# Swapping side chains on a nanobody against ribosomal protein eL30

The target is large ribosomal subunit protein eL30 from Euryarchaeota.

Target sequence: MVDVASLIRKAVETGEVILGSERTIKGLKNGKIKMVIVSNNCPNEVKEDIRHYCSISGAKFREFNGDNHRLGAACGKPFAVSVLGIVNPGESKILEEEVEMG

Starting nanobody, numbered sequentially rather than by an antibody scheme: EVQLQASGGGLVQAGGSLRLSCAASGSLSNIDTVAWYRQSPGKERELVAKSRGGVKTYADSVKGRFTISNDAAKNTVDLQMNSLKPEDTAVYYCNALLITLEGPSIIIESVWGQGTQVTVSS

In silico complex, binder last:
Amino acid sequence: MVDVASLIRKAVETGEVILGSERTIKGLKNGKIKMVIVSNNCPNEVKEDIRHYCSISGAKFREFNGDNHRLGAACGKPFAVSVLGIVNPGESKILEEEVEMG
Amino acid sequence: EVQLQASGGGLVQAGGSLRLSCAASGSLSNIDTVAWYRQSPGKERELVAKSRGGVKTYADSVKGRFTISNDAAKNTVDLQMNSLKPEDTAVYYCNALLITLEGPSIIIESVWGQGTQVTVSS
């Protein structure tokens, strides 16, 4: 089983990502987002907004098995991340169907 | 918009040296990290060296032999490769990691140059 955090880190390092809900939602509305990953403590209102825009745009929606500090660490950042938008996975296999969030 | 161009590859005998150059053009203010990666046939692309804010990191396999440096006059990031070995044979890619602040959000984008072939013969 491939470690999800390492796939996230690879996407951040080799692809194009957005950290933060506001710009991620804008990206979803513009059809630029391939996948959104939310922390397990992402506020319900934000999570449901993102789920809605993912369903409209065809982007994948996933919940990370960890809180916003753990998702931030997976991105290689010292700050919390509640919402991660993936525009381009680069060399990461994060978009493949076999990947489990844990 | 940032564009990268790698150059300086070629054929060299073991023990020799090469200097790779990565020229950057476009809007350079958003560059957070510059790096060199390499890829041998059948293997995943691997980090060789990176520089972030002057802090330099090297793969164990090249430490002591390779040096990453900036040339501000040419607006390039160079990789000096000394004491080359056949296992250093690969296509070398330069990479820049761009960070853009958009209100409370952060956009992170990796930009890749075209590869340059390095071949080390015994």

Every structure and binding effect here is a model's prediction, presumably a sensible guess but never measured.

1. The first mutant swaps I to L at position 106, in the binder's CDR3 loop. I106 shares a backbone hydrogen bond with target L19 and rests against both L19 and F79. Predicted affinity falls sharply, and the starting design remains the incumbent. The model cannot place the mutant on the target with any confidence. Leucine is just as hydrophobic but branches farther from the backbone, so shape may matter in this version of the loop, though there are no reliable contacts to confirm it.

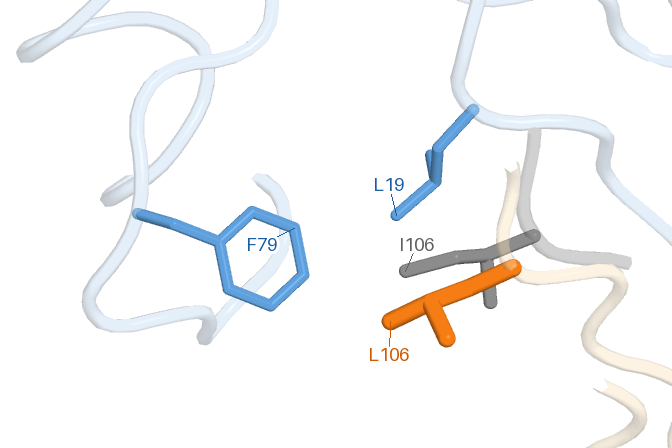
I to L at position 106, overlaid on the earlier pose, with the old side chain gray, the new one orange and target L19 and F79 blue. Dashes in these pictures mark polar contacts in a single prediction; only those that persist from model to model count as bonds in the text.

2. Next comes S to D at position 105, where the serine lies against target R23 and hydrogen-bonds to its backbone. The swap is predicted to be beneficial, and this mutant becomes the incumbent. D105 touches target G20, E22 and R23 and bonds to the backbones of the latter two. Binder E102 also gains a salt bridge to R23, while binder P104 loses its packing against E22. Aspartate suits the exposed backbone NH groups at the start of a helix, which probably outweighs the repulsion from nearby E22.

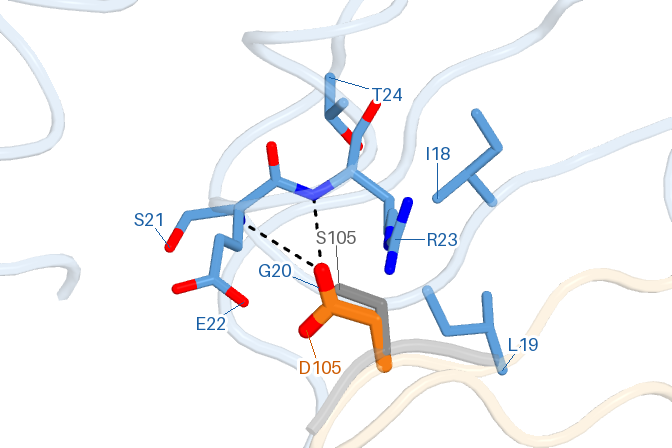
S to D at position 105, with target residues I18 through T24.

3. This mutant changes E to R at position 109. The glutamate sits against target E16, putting two negative charges close together. Predicted affinity rises, and the swap is carried forward. R109 still leans on E16, though no salt bridge appears. The likely benefit is relief from repulsion, with a long side chain still there to keep the contact.

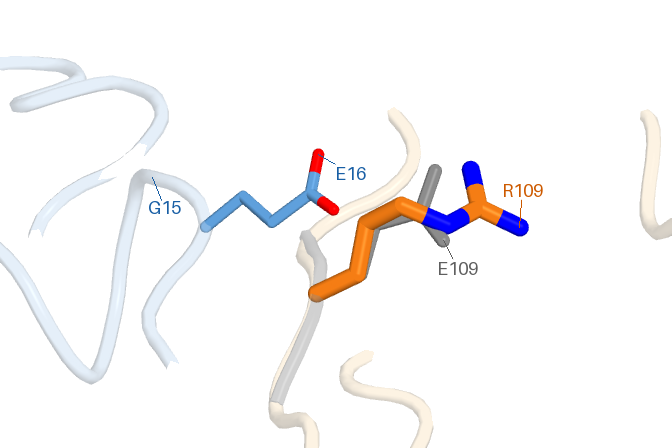
E to R at position 109, beside target G15 and E16.

4. Here the swap is I to D at position 99, a CDR3 residue that only grazes target K77. The mutant is a poorer predicted binder than the incumbent and is dropped. D99 does form a salt bridge with K77, and binder D105 and S110 add contacts with target L19 and G15, respectively. These gains do not explain the decline, although an ion pair may fail to repay the cost of taking water away from its charges.

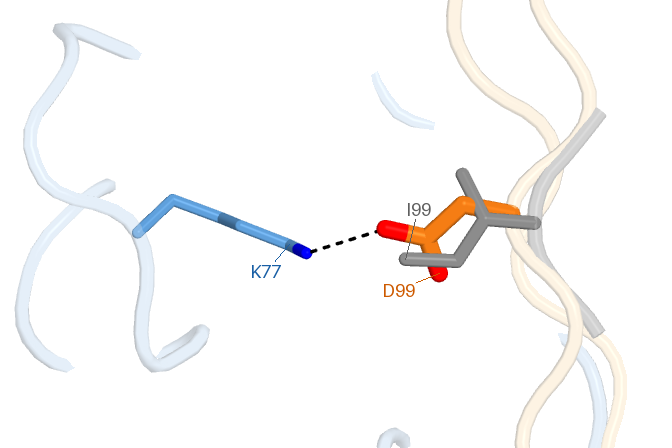
I to D at position 99, with target K77.

5. The same lightly touching isoleucine near target K77 now gets an aromatic replacement, I to Y at position 99. This is expected to hurt, so I99 stays. The tyrosine lies along K77 and hydrogen-bonds to it. Binder S110 gains contact with target G15, while binder D105 loses its packing against target E22. A small shift in the loop could offset the new bond, but the cause is unclear.

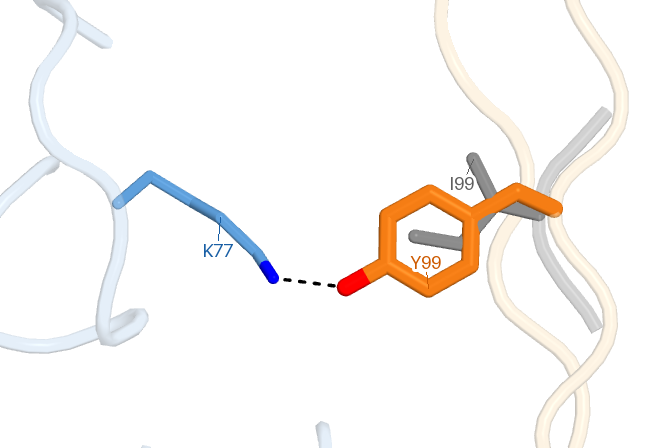
I to Y at position 99, with target K77.

6. The next mutant carries I to R at position 108. The isoleucine nestles among target V12, V17 and L19, and its backbone hydrogen-bonds to that of V17. The swap is predicted to be strongly deleterious, and the incumbent stands. No trustworthy bound arrangement emerges. Arginine would bring a long, charged side chain into a hydrophobic patch, probably disrupting the packing and the backbone pairing together.

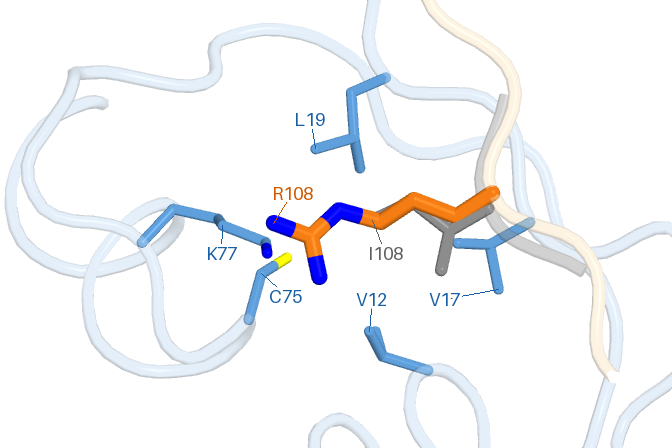
I to R at position 108, overlaid on the earlier pose, with target V12, V17, L19, C75 and K77.

7. At the base of CDR3 comes N to R at position 95, where the asparagine makes only glancing contact with target E13. Predicted affinity falls, and the swap is left behind. R95 hydrogen-bonds to the backbone of E13 but forms no salt bridge with its side chain. Perhaps that bond is too little return for fitting a bulky, charged residue here.

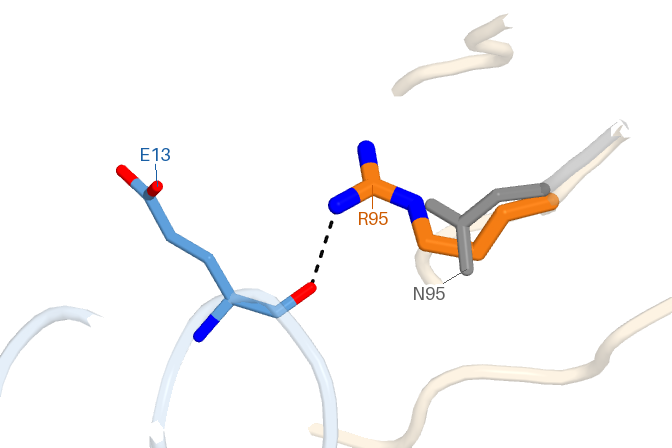
N to R at position 95, with target E13.

8. This mutant swaps S to R at position 110. The serine hydrogen-bonds to the backbone of target E13, touches T14 and pairs backbone to backbone with G15. The result is a much poorer predicted binder, and the incumbent is unchanged. The model finds no convincing way to dock it. Position 110 lies tight against the target's main chain at the end of a helix, where there is probably no room for arginine.

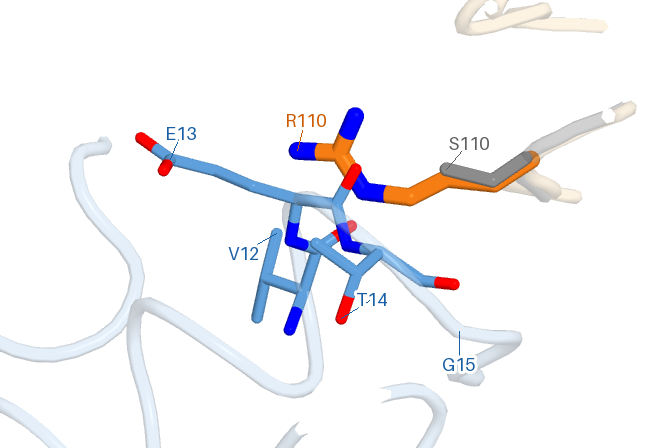
S to R at position 110, overlaid on the earlier pose, with target V12 through G15.

9. Three swaps arrive together: E to P at position 102, I to L at position 107 and S to N at position 110. E102 forms a salt bridge with target R23, I107 brushes target E16 through I18, and S110 sits against target E13 through G15. Predicted affinity drops steeply, and none is kept. P102 lets go of R23, L107 rests on E16, and N110 bonds to the backbones of target V12, E13 and G15. Farther away, binder R45 gains a salt bridge to target E91, but binder Y37, E44 and L97 lose contacts with target T14, E13 and K93 between them. The larger asparagine may nudge the nanobody out of position, though no one swap can be blamed.

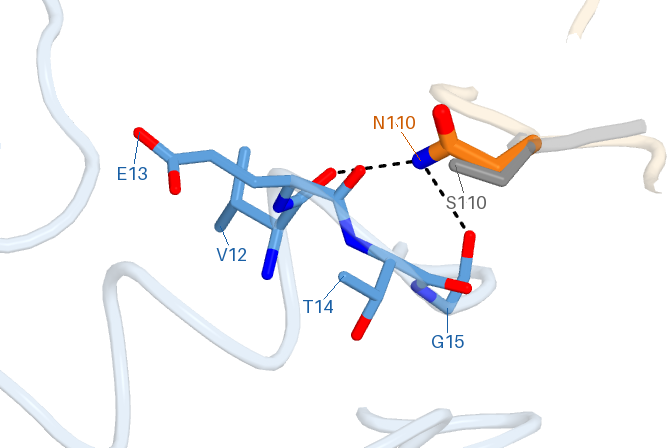
S to N at position 110, with target V12 through G15.

10. A charge reversal follows, E to K at position 102, replacing the glutamate that touches target R23 and pairs with its charge. The swap is predicted to be neutral, and the incumbent keeps E102. K102 still lies against R23, now with like charges side by side. The salt bridge therefore seems to contribute little, perhaps because water screens these flexible side chains.

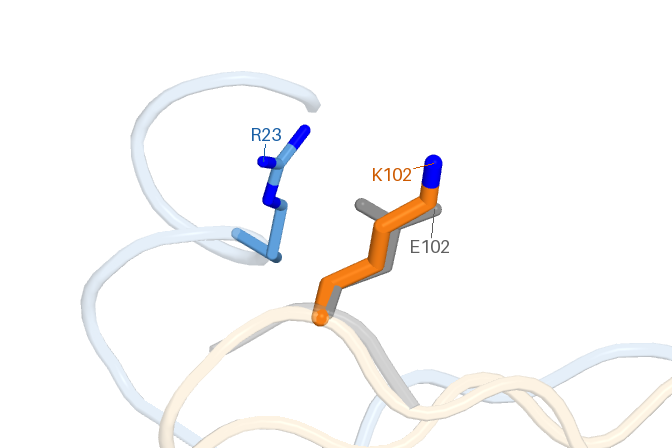
E to K at position 102, with target R23.

11. Now the swap is D to Y at position 105. The aspartate contacts target G20, E22 and R23 and hydrogen-bonds to the backbone at E22 and R23. The change is expected to hurt badly and is discarded. Tyrosine touches the same residues but makes neither bond, and binder E102 loses its packing against R23. This suggests that the value of D105 lies in capping the helix, which surface contact alone cannot replace.

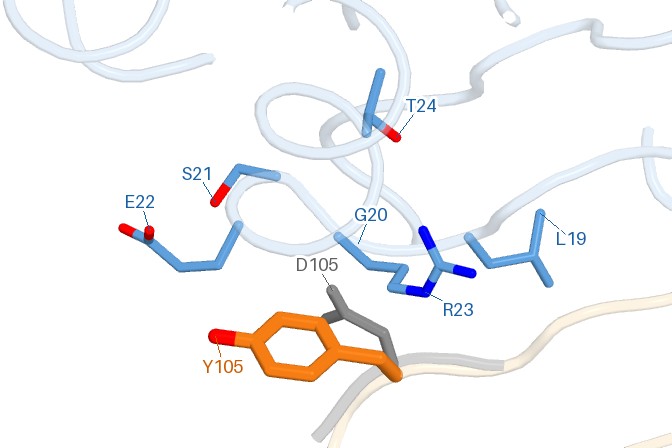
D to Y at position 105, with target L19 through T24.

12. This mutant combines E to S at position 102, P to K at position 104 and D to H at position 105. In the incumbent, E102 pairs with target R23, P104 skims target E22, and D105 bonds to the backbone of both. It is a far poorer predicted binder, so the incumbent holds. S102 has no lasting contact, K104 just reaches target L19, and H105 touches target G20 and R23 without hydrogen bonds. Loss of the helix cap is a plausible cause, as with tyrosine, although the other swaps may contribute.

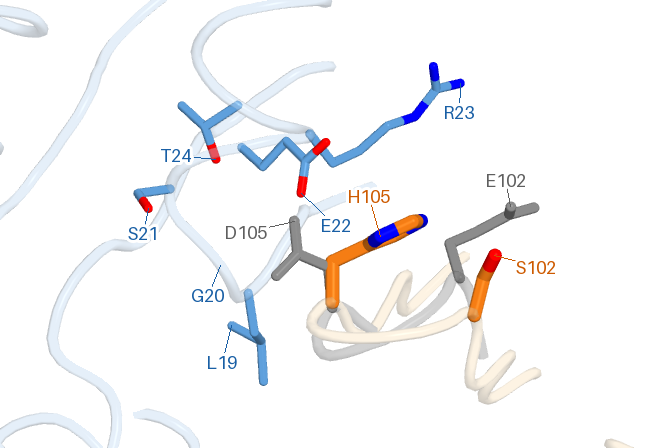
D to H at position 105 and E to S at position 102, with target L19 through T24.

13. The next set is N to W at position 95, I to K at position 99 and E to W at position 102. N95 and I99 lightly touch target E13 and K77, respectively, while E102 pairs with target R23. Together the swaps are predicted to be highly deleterious, and all are dropped. The modelled complex is too uncertain to read contacts from. Crowding by the tryptophans, or repulsion between binder K99 and target K77, could be responsible.

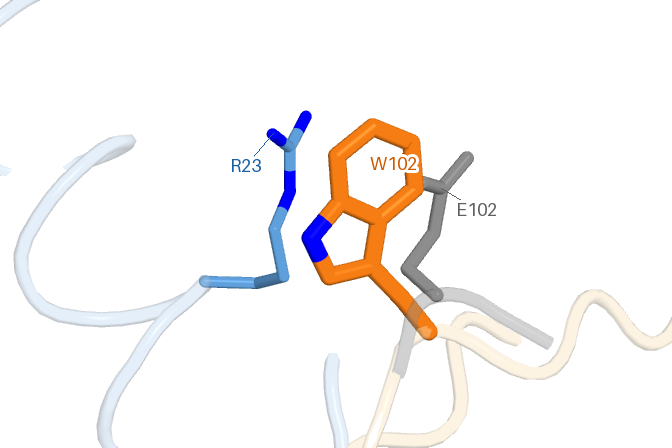
E to W at position 102, with target R23.

14. Another trio brings G to T at position 54, L to V at position 97 and S to A at position 110. G54, in CDR2, has no stable contact with the target. L97 rests on target E13, and S110 bonds to the backbones of target E13 and G15 while touching T14. Predicted affinity rises, and all three swaps enter the incumbent. T54 stays clear of the target, and V97 still touches E13. A110 keeps the T14 contact and G15 bond but gives up the bond to E13, whose backbone now bonds to binder N95. Smaller side chains at 97 and 110 may let the surfaces settle together, but the credit cannot be divided.

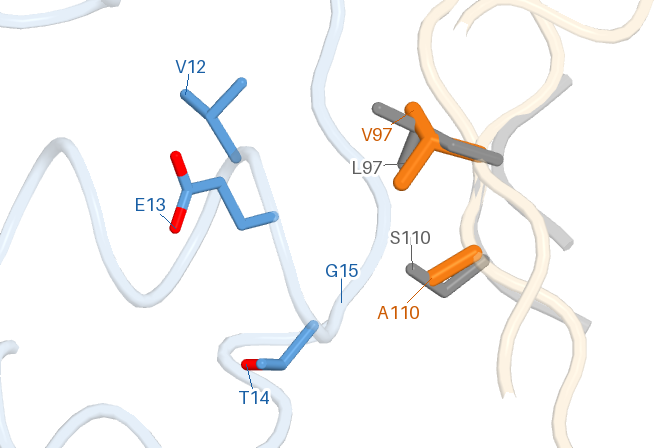
S to A at position 110 and L to V at position 97, with target V12 through G15.

15. Three neighbours change at once: D to T at position 105, I to Y at position 106 and I to V at position 107. D105 caps the target helix at E22 and R23, I106 lies against target L19 and F79, and I107 grazes target E16 through I18. Predicted affinity falls a long way, and the mutant is set aside. The model cannot settle on a binding position for it. A weakened cap and an oversized ring at 106 are both reasonable suspects.

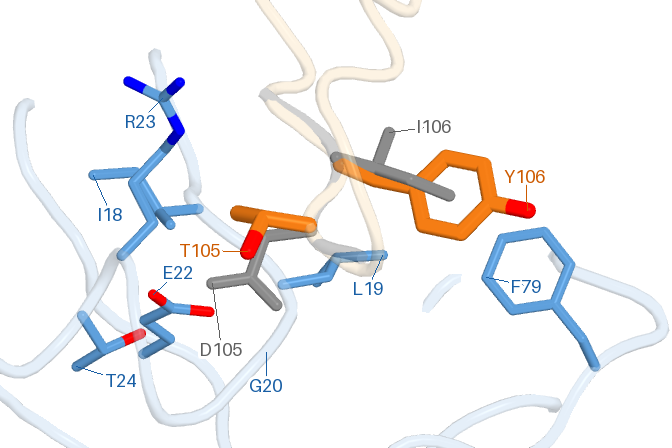
D to T at position 105 and I to Y at position 106, with target residues including L19, E22, R23 and F79.

16. This mutant has D to L at position 32, D to G at position 105 and R to A at position 109. D32, in CDR1, forms a salt bridge with target K77, D105 supplies the helix cap, and R109 leans on target E16. The combination is expected to hurt severely and is not adopted. L32 hardly reaches K77, and G105 only brushes target L19 and R23. A109 still touches E16, and binder P104 regains its packing against target E22. The missing cap again fits the outcome, though lost charges at 32 and 109 could also matter.

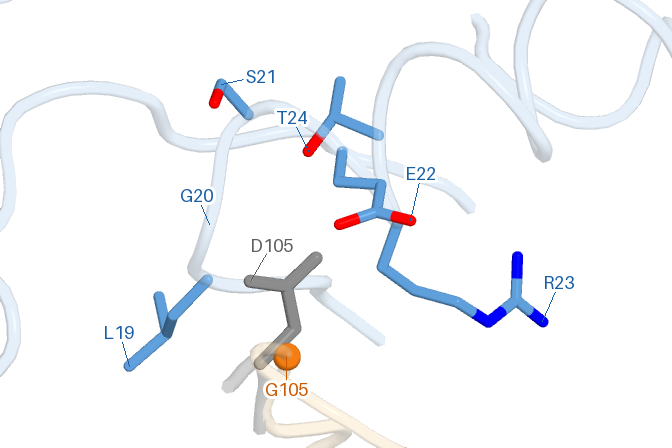
D to G at position 105, with target L19 through T24.

17. Next are I to D at position 99, L to P at position 101 and I to L at position 106. I99 is in faint contact with target K77, L101 has no steady partner, and I106 sits on target L19 and F79. The set is predicted to be neutral, leaving the incumbent in place. D99 forms a salt bridge with K77, P101 stays off the target, and L106 keeps its hold on L19 but loses F79. Binder R52 bonds to the backbone of target G76, while binder K50 comes near the like charge of target R9. Two of these swaps hurt alone in earlier backgrounds, so their effects seem to depend on the surrounding sequence.

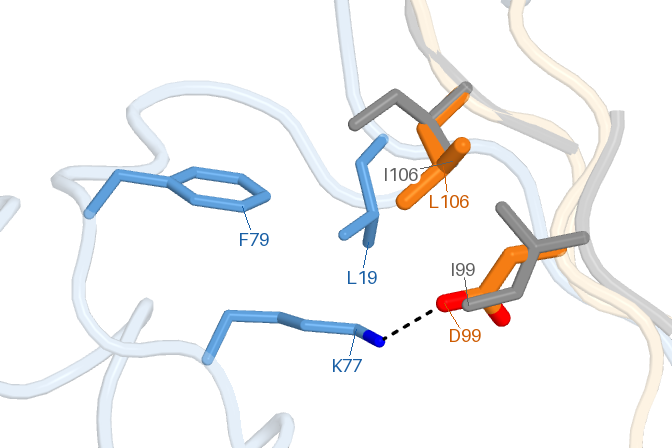
I to L at position 106 and I to D at position 99, with target L19, K77 and F79.

18. The swap of I to L at position 106 now appears alone, replacing the isoleucine that touches target L19 and F79. Predicted affinity is about level, and I106 stays. Leucine keeps both contacts and the backbone bond to L19. Binder P104 and I107 gain packing against target E22 and I18, respectively, and the charge of binder D105 is no longer close to E22. The same swap is very damaging in the starting design, so the changes adopted since may anchor the loop well enough to tolerate it.

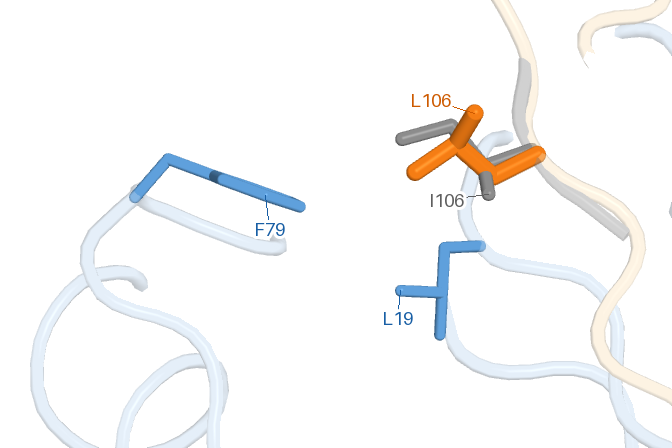
I to L at position 106, with target L19 and F79.

19. This mutant joins K to R at position 56, E to R at position 102 and I to L at position 106. K56, in CDR2, has no persistent target contact, E102 pairs with target R23, and I106 rests on target L19 and F79. It is neither a better nor a poorer predicted binder, and the incumbent remains. R56 stays out of contact, R102 lies against R23 despite their like charges, and L106 preserves the isoleucine's contacts. This supports the idea that charge at 102 matters little.

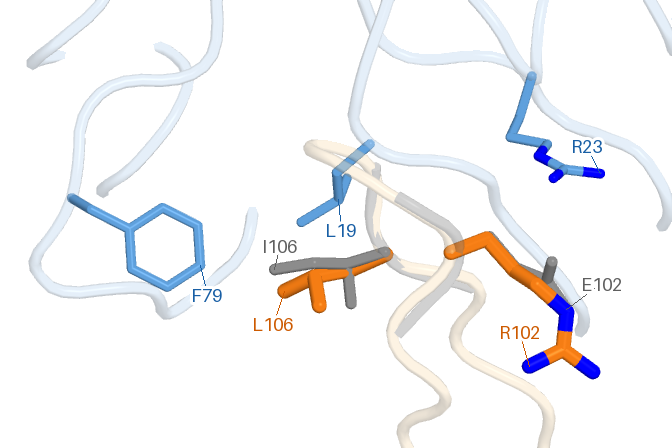
I to L at position 106 and E to R at position 102, with target L19, R23 and F79.

The best design overall is mutant 14, a far better predicted binder than the starting nanobody, with a confidently modelled interface. It carries G to T at position 54, L to V at position 97, S to D at position 105, E to R at position 109 and S to A at position 110.

Final sequence: EVQLQASGGGLVQAGGSLRLSCAASGSLSNIDTVAWYRQSPGKERELVAKSRGTVKTYADSVKGRFTISNDAAKNTVDLQMNSLKPEDTAVYYCNAVLITLEGPDIIIRAVWGQGTQVTVSS

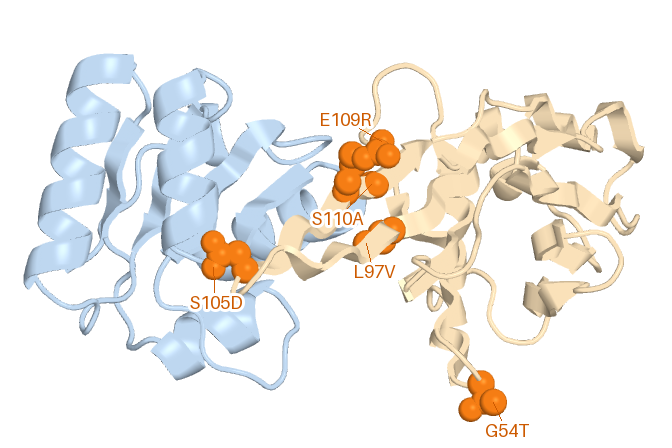
The whole final complex, with the target pale blue, the binder pale orange and side chains that differ from the start as orange spheres.

The predictions favor a binder whose CDR3 runs along the target's strand, with positions 106, 108 and 110 pairing backbone to backbone with target L19, V17 and G15. Positions 106 and 108 suit aliphatic side chains that cover target V12, V17, L19 and F79. Isoleucine is the safest choice at both, with leucine tolerated at 106 only in the improved background. At one end of this stretch, the predictions favor aspartate at 105 to cap the helix at target E22 and R23. At the other, they favor arginine over glutamate at 109, beside target E16, and a small residue such as alanine or serine at 110.

Around that core, the modelled interface has binder Y37 and W112 on target T14, and binder N95 and V97 at target E13. Binder D32, E44 and K50 form salt bridges with target K77, K93 and E13, respectively. The predictions argue against charge at 108, bulk at 95 or 110, and any replacement at 105 that gives up the cap. They also offer little reward for chasing peripheral contacts: new bonds from position 99 to target K77 bring no gain, and position 102 accepts either charge.